Student: The target is a DUF1492 domain-containing protein from Dorea: MYEQDYIIRMNNEVIRTMVKLLLNKDTGVPVDISDGAIKGENKKMLDAANGQSGIDNIKKMEEEILTLVDANKEGALEKALVFYGYLNELTEDELLSGNYSHEKIKKGLKMIAERYGILNVIDLIYR

The starting binder is a nanobody, numbered sequentially along its chain: QVQLQESGGGLVQAGGSLRLSCAASERITDNFIVGWFRQAPGREREFLAQILWATGFTYYAESVKDRTTISRDNAKNTVYLEMNNLNADDTGIYFCAATQIIIGGTVTFKEYWGQGTQVTVSS

Folding the sequences together gives this model.
């Protein structure tokens, strides 16, 4: 329990830091930027991660959103951080049912941090 | 306390370029990110570009990345912004900002803002 609580807290700190540094916002969960189609897409991803039938698709959804980040699509970074923020609020059992974990959230966040040149900052937080 | 001073603003013709400088009053250390923001009349302040002091890594807002360059001179404690192909929508107050990242039990941010410099683009 203590180790799991620790990674959940650190993931939240990392997400908050990335939102601040990359989106210039001061929250642990980013807000949508103004495109209705992108906002609708974000809501779909959030609903799928909400523990309904979408939990079984967490890894597929992660792959899709990271592809958008890699392609530098508008709004992709915000989508990714919202996605990981929501996943980090799920229980270990809910994540496990989707073959996922809080450790995989950390891994995904570090991949994004490396792309945006802030991995060294993020690694200091996880220490 | 870090104090930031922008220079290089003024009147620019459409199609021209702006070149701004931001001098820091103290040596900037590796736990800083320094960037440029702007605020157009009647709009929210928007991020333009930033540079991570530790590595020199740069990141740009999507809307301006094709015509914008941020750079630094470590020896002069100075950050520069170049933006080309200006139009009327680029009119506004341009701010230099530094964010000190302080890592302890929680992560905290200490922000330092310049006074801003006016850039006006005429057609």
């Amino acid at each position: 329990m203590y180790e799991q609580d620790y990674i959940i807290r650190m993931n939240n700190e990392v997400i908050r830091t990335m939102v601040k540094l990359l989106l210039n916002k001061d929250t642990g969960v980013p807000v949508d930027i103004s495109d209705g189609a992108i906002k609708g897409e974000n809501k779909k991803m959030l609903d799928a991660a909400n523990g309904q039938s979408g939990i079984d698709n967490i890894k597929k959804m992660e792959e899709e959103i990271l592809t958008l980040v890699d392609a530098n699509k508008e709004g992709a970074l915000e989508k990714a951080l919202v996605f990981y923020g929501y996943l980090n609020e799920l229980t270990e059992d809910e994540l496990l049912s989707g073959n996922y974990s809080h450790e995989k959230i950390k891994k995904g966040l570090k991949m994004i941090a490396e792309r945006y040149g802030i991995l060294n900052v993020i690694d200091l937080i996880y220490r | 306390q870090v104090q930031l001073q922008e220079s290089g603003g003024g009147l620019v013709q459409a199609g021209g370029s702006l070149r701004l400088s931001c001098a820091a009053s103290e040596r900037i250390t590796d736990n800083f990110i320094v960037g440029w923001f702007r605020q157009a009349p009647g709009r929210e302040r928007e991020f333009l570009a930033q540079i991570l002091w530790a590595t020199g890594f740069t990141y740009y807002a999507e809307s301006v990345k094709d015509r914008t360059t941020i750079s630094r001179d470590n020896a002069k404690n100075t950050v520069y912004l170049e933006m080309n192909n200006l139009n009327a929508d680029d009119t506004g107050i341009y701010f230099c900002a530094a964010t000190q990242i302080i890592i302890g039990g929680t992560v905290t941010f200490k922000e330092y803002w310049g006074q801003g410099t006016q850039v006006t683009v005429s057609s």

Where do they meet?

Tutor: On a mostly helical target surface, with hydrophobic Leu21, Val121, Leu124 and Ile125, charged Glu13, Arg16 and Lys20, and a loop at Gly117. Every structure and binding effect here is computed, not measured. Each candidate mutates the reference, the best binder so far.

Student: Take Ile101Thr + Ile103Asp + Phe109Ser. These CDR3 residues cover target Leu21/Val121, Leu124/Ile125 and Thr17/Lys20, respectively. What's the predicted binding consequence?

Tutor: Decline, a large one. No reliable pose emerges. Three polar replacements probably strip away too much hydrophobic contact.

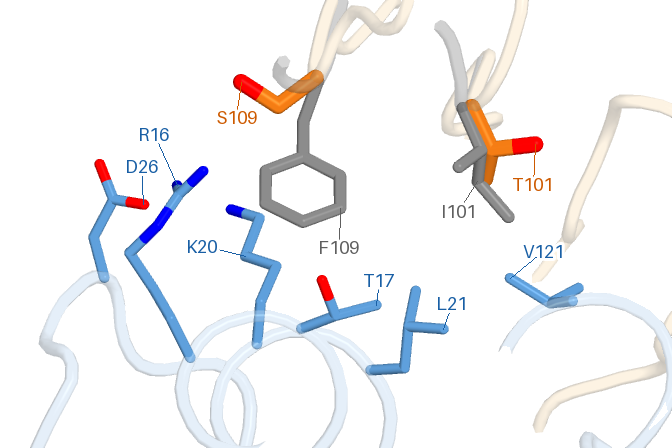
Ile101Thr and Phe109Ser overlaid on the reference pose near target Lys20, Leu21 and Val121, with old side chains gray, new ones orange and target residues blue. These views use one predicted model apiece and draw its polar contacts as dashes; the text goes by what most predictions agree on, which may be fewer bonds.

Student: Assume Ile103Arg + Glu111Val, replacing the contact with target Leu124/Ile125 and CDR3's salt bridge to target Lys20. Is binding predicted to drop?

Tutor: Yes, sharply, with no trustworthy placement. Putting charge against a hydrophobic patch and removing an ion pair could both hurt.

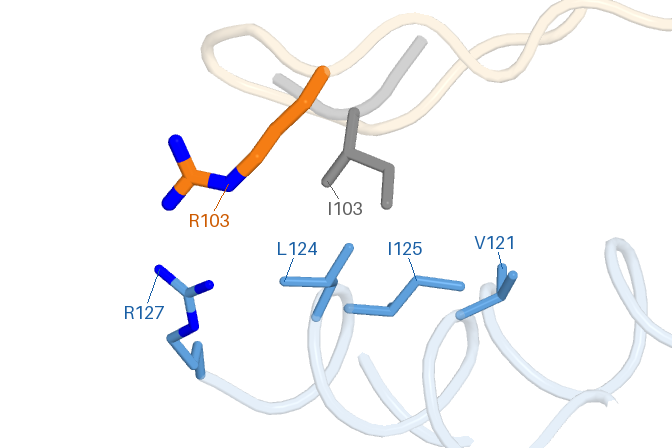
Ile103Arg overlaid on the reference pose near target Leu124 and Ile125.

Student: Does Glu111Leu alone, changing that partner of target Lys20, enhance predicted binding?

Tutor: No, it's greatly diminished, and the pose is uncertain. Leucine can pack but cannot pair with lysine's charge, so the salt bridge appears important.

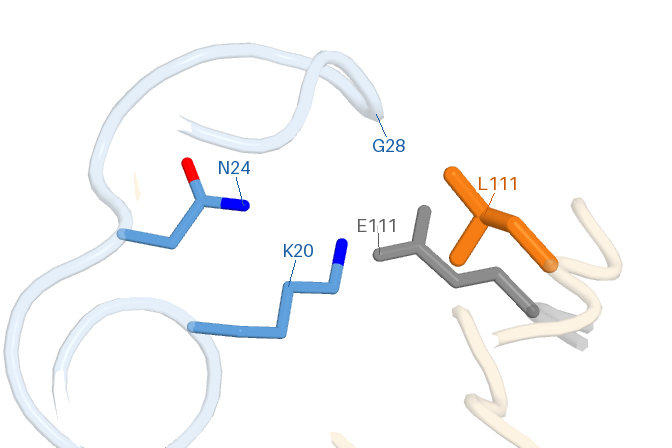
Glu111Leu near target Lys20.

Student: In Gln50Trp + Phe109Tyr, CDR2's glutamine starts out hydrogen-bonded to target Leu21's backbone, and the phenylalanine lies against target Thr17/Lys20. The forecast?

Tutor: Decline. The binder can't be placed confidently. Tryptophan's bulk may disrupt the hydrogen bond, though tyrosine's hydroxyl could also be responsible.

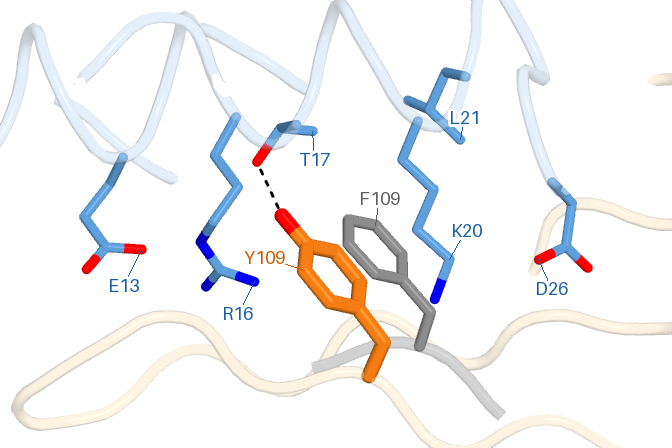
Phe109Tyr near target Thr17 and Lys20.

Student: Suppose Phe57Pro + Phe109Tyr + Glu111Trp. CDR2's Phe57 rests on target Tyr116/Gly117, and the others meet target Lys20. Should predicted binding fall?

Tutor: Yes, steeply, leaving no dependable pose. Losing the salt bridge might suffice, and proline also removes an aromatic ring and constrains the backbone.

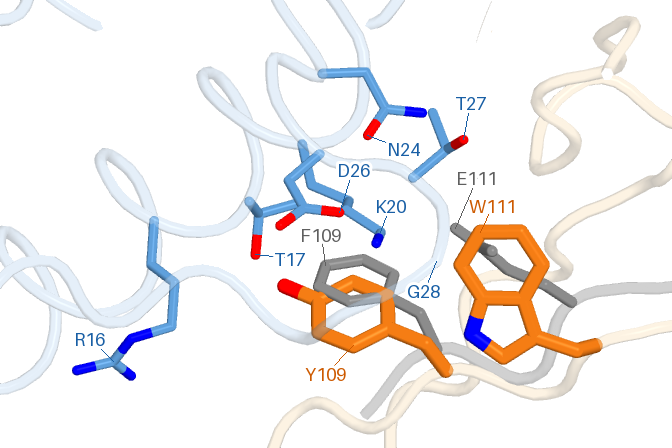
Phe109Tyr and Glu111Trp near target Thr17 and Lys20.

Student: CDR2's Thr55 grazes target Gly117/Asn120, while Ile103 and Phe109 cover target Leu124/Ile125 and Thr17/Lys20. Is modelled binding enhanced by Thr55Ser + Ile103Leu + Phe109Ile?

Tutor: No, much diminished, with the pose unresolved. These swaps preserve polarity, so side-chain shape may matter.

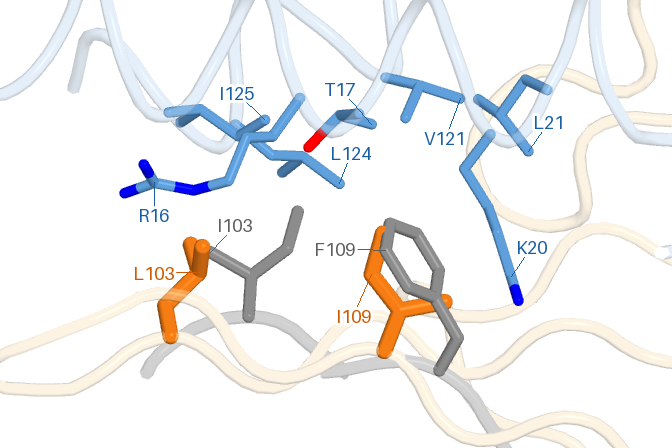
Ile103Leu and Phe109Ile near target Lys20, Leu124 and Ile125.

Student: CDR3's Val107 touches target Ile125, and its backbone hydrogen-bonds to target Glu13 and Arg16. A verdict on Val107Tyr's predicted effect?

Tutor: Decline, and a severe one. No convincing complex forms. A large ring may push that backbone away from its partners.

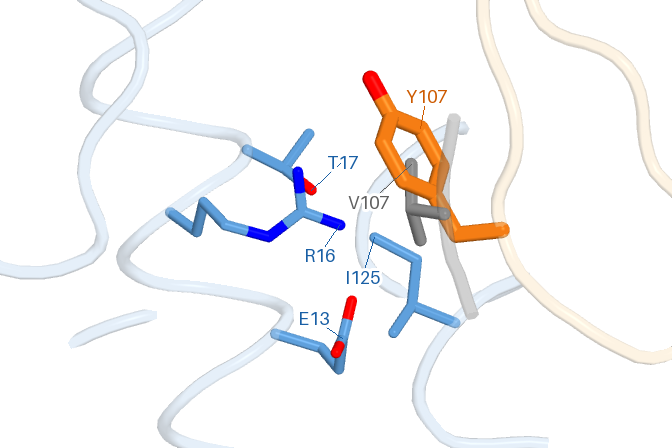
Val107Tyr overlaid on the reference pose near target Glu13, Arg16 and Ile125.

Student: Assume Leu52Ile + Tyr59Glu in CDR2. Leu52 brushes target Gly117, Ile118 and Val121, and Tyr59 leans on target Tyr116. Is a drop predicted?

Tutor: Yes, a drop, without a reliable pose. Glutamate may be too polar for that aromatic neighbor, but this pair can't separate the two effects.

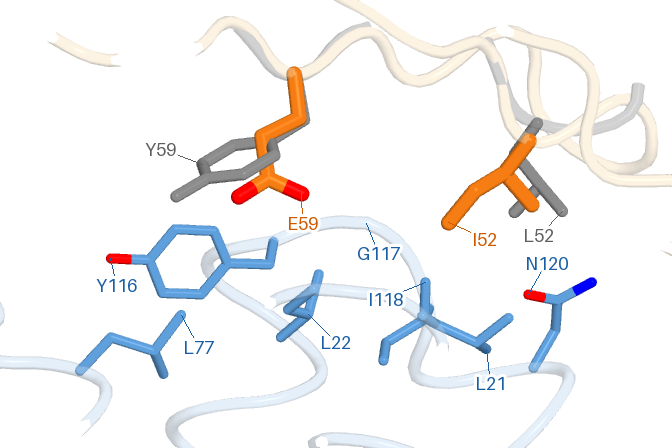
Leu52Ile and Tyr59Glu overlaid on the reference pose near target Tyr116 and Ile118.

Student: CDR1's Ile33 contacts target Leu21, Phe57 meets target Tyr116/Gly117, and Glu111 pairs with target Lys20. Does Ile33Ser + Phe57Tyr + Glu111Ile enhance expected binding?

Tutor: No, it falls heavily, and placement is uncertain. Again the acid is gone, and serine probably leaves target Leu21 less covered.

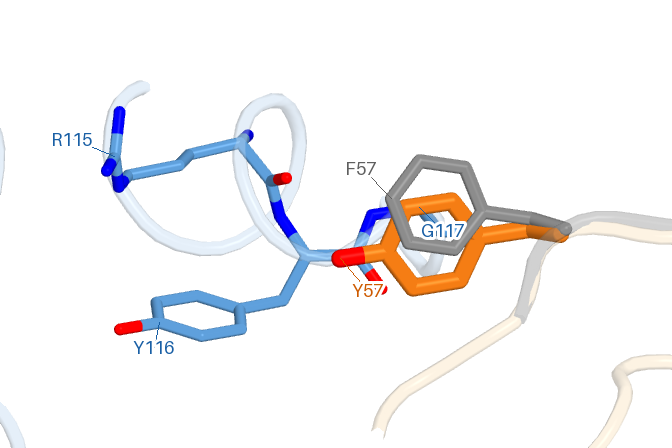
Phe57Tyr overlaid on the reference pose near target Tyr116 and Gly117.

Student: Ile101Arg + Val107Trp changes residues lying against target Leu21/Val121 and Ile125. Your prediction?

Tutor: Decline, by a wide margin. There's no credible pose. Both replacements may be too large, and arginine brings charge to a nonpolar surface.

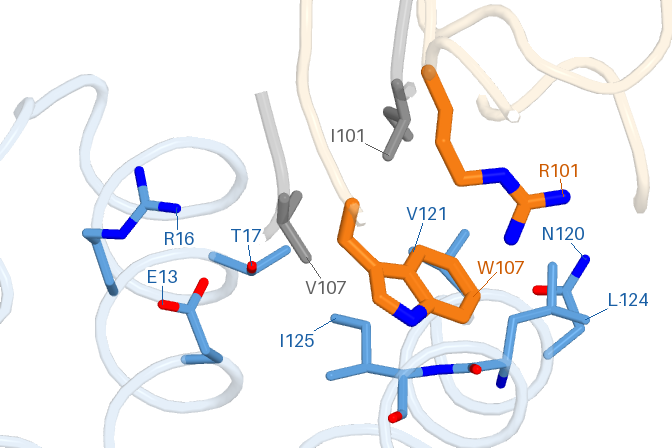
Ile101Arg and Val107Trp overlaid on the reference pose near target Arg16, Val121 and Ile125.

Student: Suppose Leu52Ile + Ile103Val, altering the light touch around target Ile118 and the contact with target Leu124/Ile125. Is binding predicted to drop?

Tutor: No, it's predicted to rise, making this the reference. Ile52 settles against target Ile118, and Val103 keeps both partners. Binder Thr55 gains a hydrogen bond to target Gly117's backbone, and binder Thr106 one to target Arg16. The loops may seat better, though neither mutation earns sole credit.

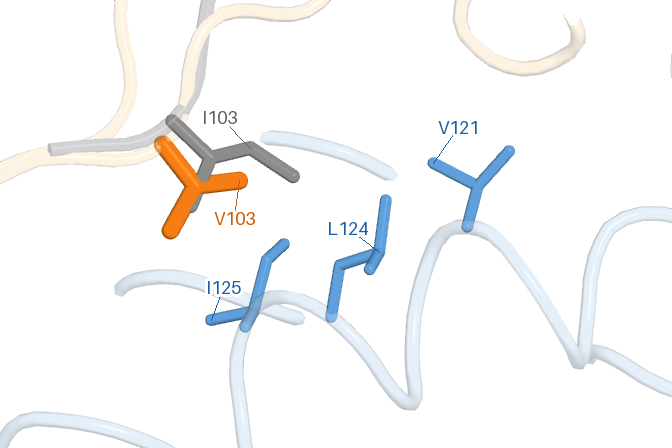
Ile103Val near target Leu124 and Ile125.

Student: CDR2's Ala54 only just reaches target Asn120. Does Ala54Arg enhance predicted binding?

Tutor: No, it's strongly diminished. Arginine packs against target Asn120, but the binder's framework Phe47 loses target Asp26. Perhaps accommodating the long side chain shifts the whole binder.

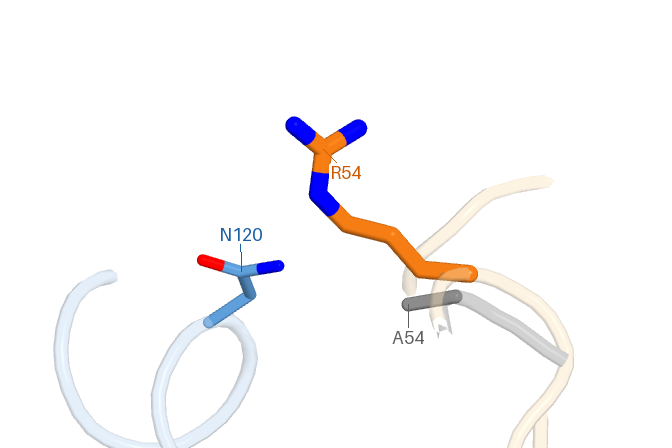
Ala54Arg near target Asn120.

Student: Phe57Ser + Phe109Tyr changes the rings on target Tyr116/Gly117 and Thr17/Lys20. The computed consequence?

Tutor: Decline, a steep one, with no dependable pose. Serine probably sacrifices the ring's packing. Phe109Tyr never appears alone, so its share is unclear.

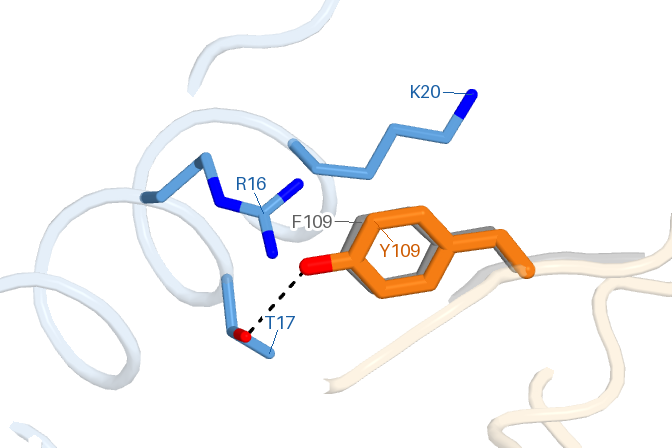
Phe109Tyr near target Thr17 and Lys20.

Student: Assume Tyr59Leu + Gln100Glu + Gly104Ser. Tyr59 now contacts target Leu22, Lys25 and Tyr116, while the two CDR3 residues have no steady partner. Does predicted binding drop?

Tutor: No, it rises, and all three join the reference. Leu59 merely grazes target Leu22, and Glu100 and Ser104 make no lasting contact. Binder Phe47 loses target Asp26, Gln50 its packing on target Lys25, and Thr106 its bond to target Arg16. The contacts don't explain this gain.

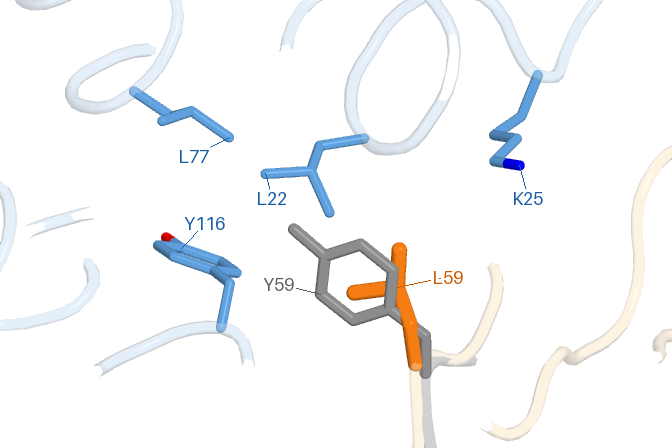
Tyr59Leu near target Leu22, Lys25 and Tyr116.

Student: Gln50 hydrogen-bonds to target Leu21 and Lys25, Ile101 covers target Leu21/Val121, and Phe109 spans target Thr17, Lys20 and Leu21. Is modelled binding enhanced by Gln50Tyr + Ile101Tyr + Phe109Asp?

Tutor: No, greatly diminished, and the pose is unreliable. Two new rings may crowd target Leu21, while aspartate gives up a broad nonpolar contact.

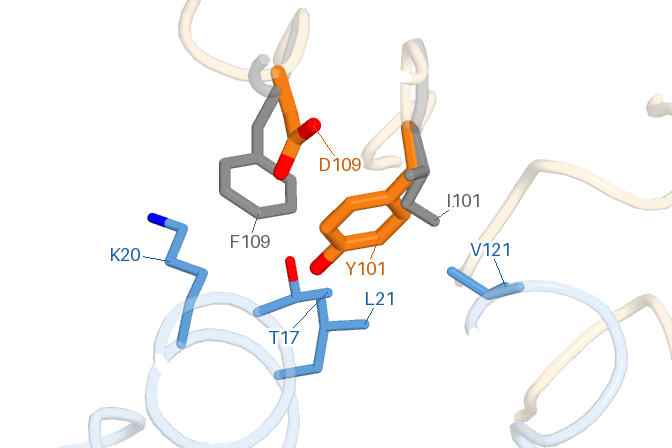
Ile101Tyr and Phe109Asp overlaid on the reference pose near target Lys20, Leu21 and Val121.

Student: And Ile101Val alone, at that contact with target Leu21/Val121? A verdict on the prediction.

Tutor: Improvement. It becomes the reference. Valine retains both partners with one carbon fewer, suggesting a snug space suited to a compact hydrophobic side chain.

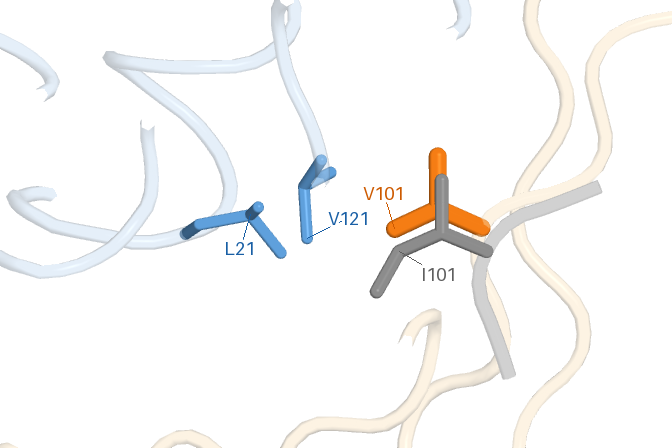
Ile101Val near target Leu21 and Val121.

Student: Suppose Ile52Leu + Thr55Ser + Val103Leu. The current residues meet target Ile118, Gly117 and Leu124/Ile125, respectively. Is a drop expected?

Tutor: Yes, a large one. All three keep their partners, including the backbone hydrogen bond, so contacts alone don't explain it. Each loses branching at the beta carbon, which may help hold the loops in shape.

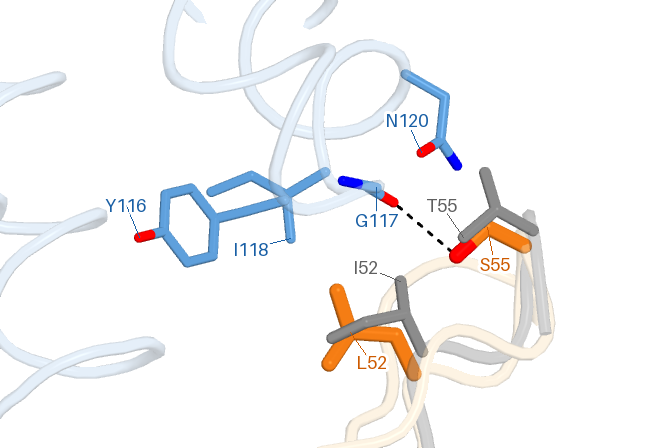
Ile52Leu and Thr55Ser near target Gly117 and Ile118.

Student: Thr55 and CDR3's Thr106 hydrogen-bond to target Gly117 and Glu13, and Phe109 lies on target Thr17/Lys20. Does Thr55Leu + Thr106Lys + Phe109Glu enhance predicted binding?

Tutor: No, it's much diminished, with no confident placement. The new charges look complementary to the target's, but probably can't replace two hydroxyls and a ring.

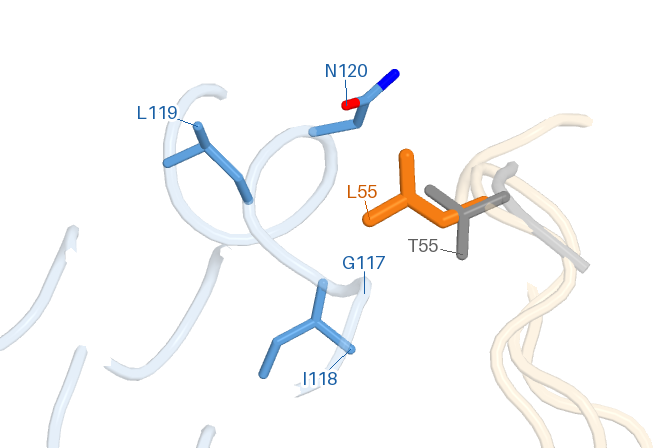
Thr55Leu overlaid on the reference pose near target Gly117 and Asn120.

Student: Which design is best overall?

Tutor: The one carrying Leu52Ile + Tyr59Leu + Gln100Glu + Ile101Val + Ile103Val + Gly104Ser. It's predicted to bind far better than the start, with moderate confidence in its interface: QVQLQESGGGLVQAGGSLRLSCAASERITDNFIVGWFRQAPGREREFLAQIIWATGFTLYAESVKDRTTISRDNAKNTVYLEMNNLNADDTGIYFCAATEVIVSGTVTFKEYWGQGTQVTVSS

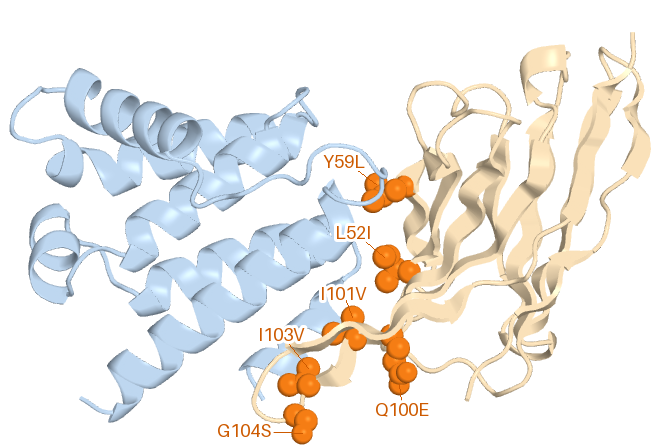
The final complex, with the target pale blue, the binder pale orange and mutated side chains as orange spheres.

Student: So what does this target want?

Tutor: The predictions favor compact, branched hydrophobic binder residues: Val101 on target Leu21/Val121, Val103 on target Leu124/Ile125, Ile52 on target Ile118, and Val107 on target Ile125, with its backbone bonded to target Glu13 and Arg16. They also favor Glu111's salt bridge to target Lys20.

The best design keeps Phe57 and Phe109 as packing surfaces, Ile33 against target Leu21, and Gln50, Thr55 and Thr106 as hydrogen-bonding partners, though none is tested alone.

The predictions argue against removing the acid at binder position 111, adding bulk at 54 or 107 and, less directly, placing charges on the hydrophobic patch or leucine at 103.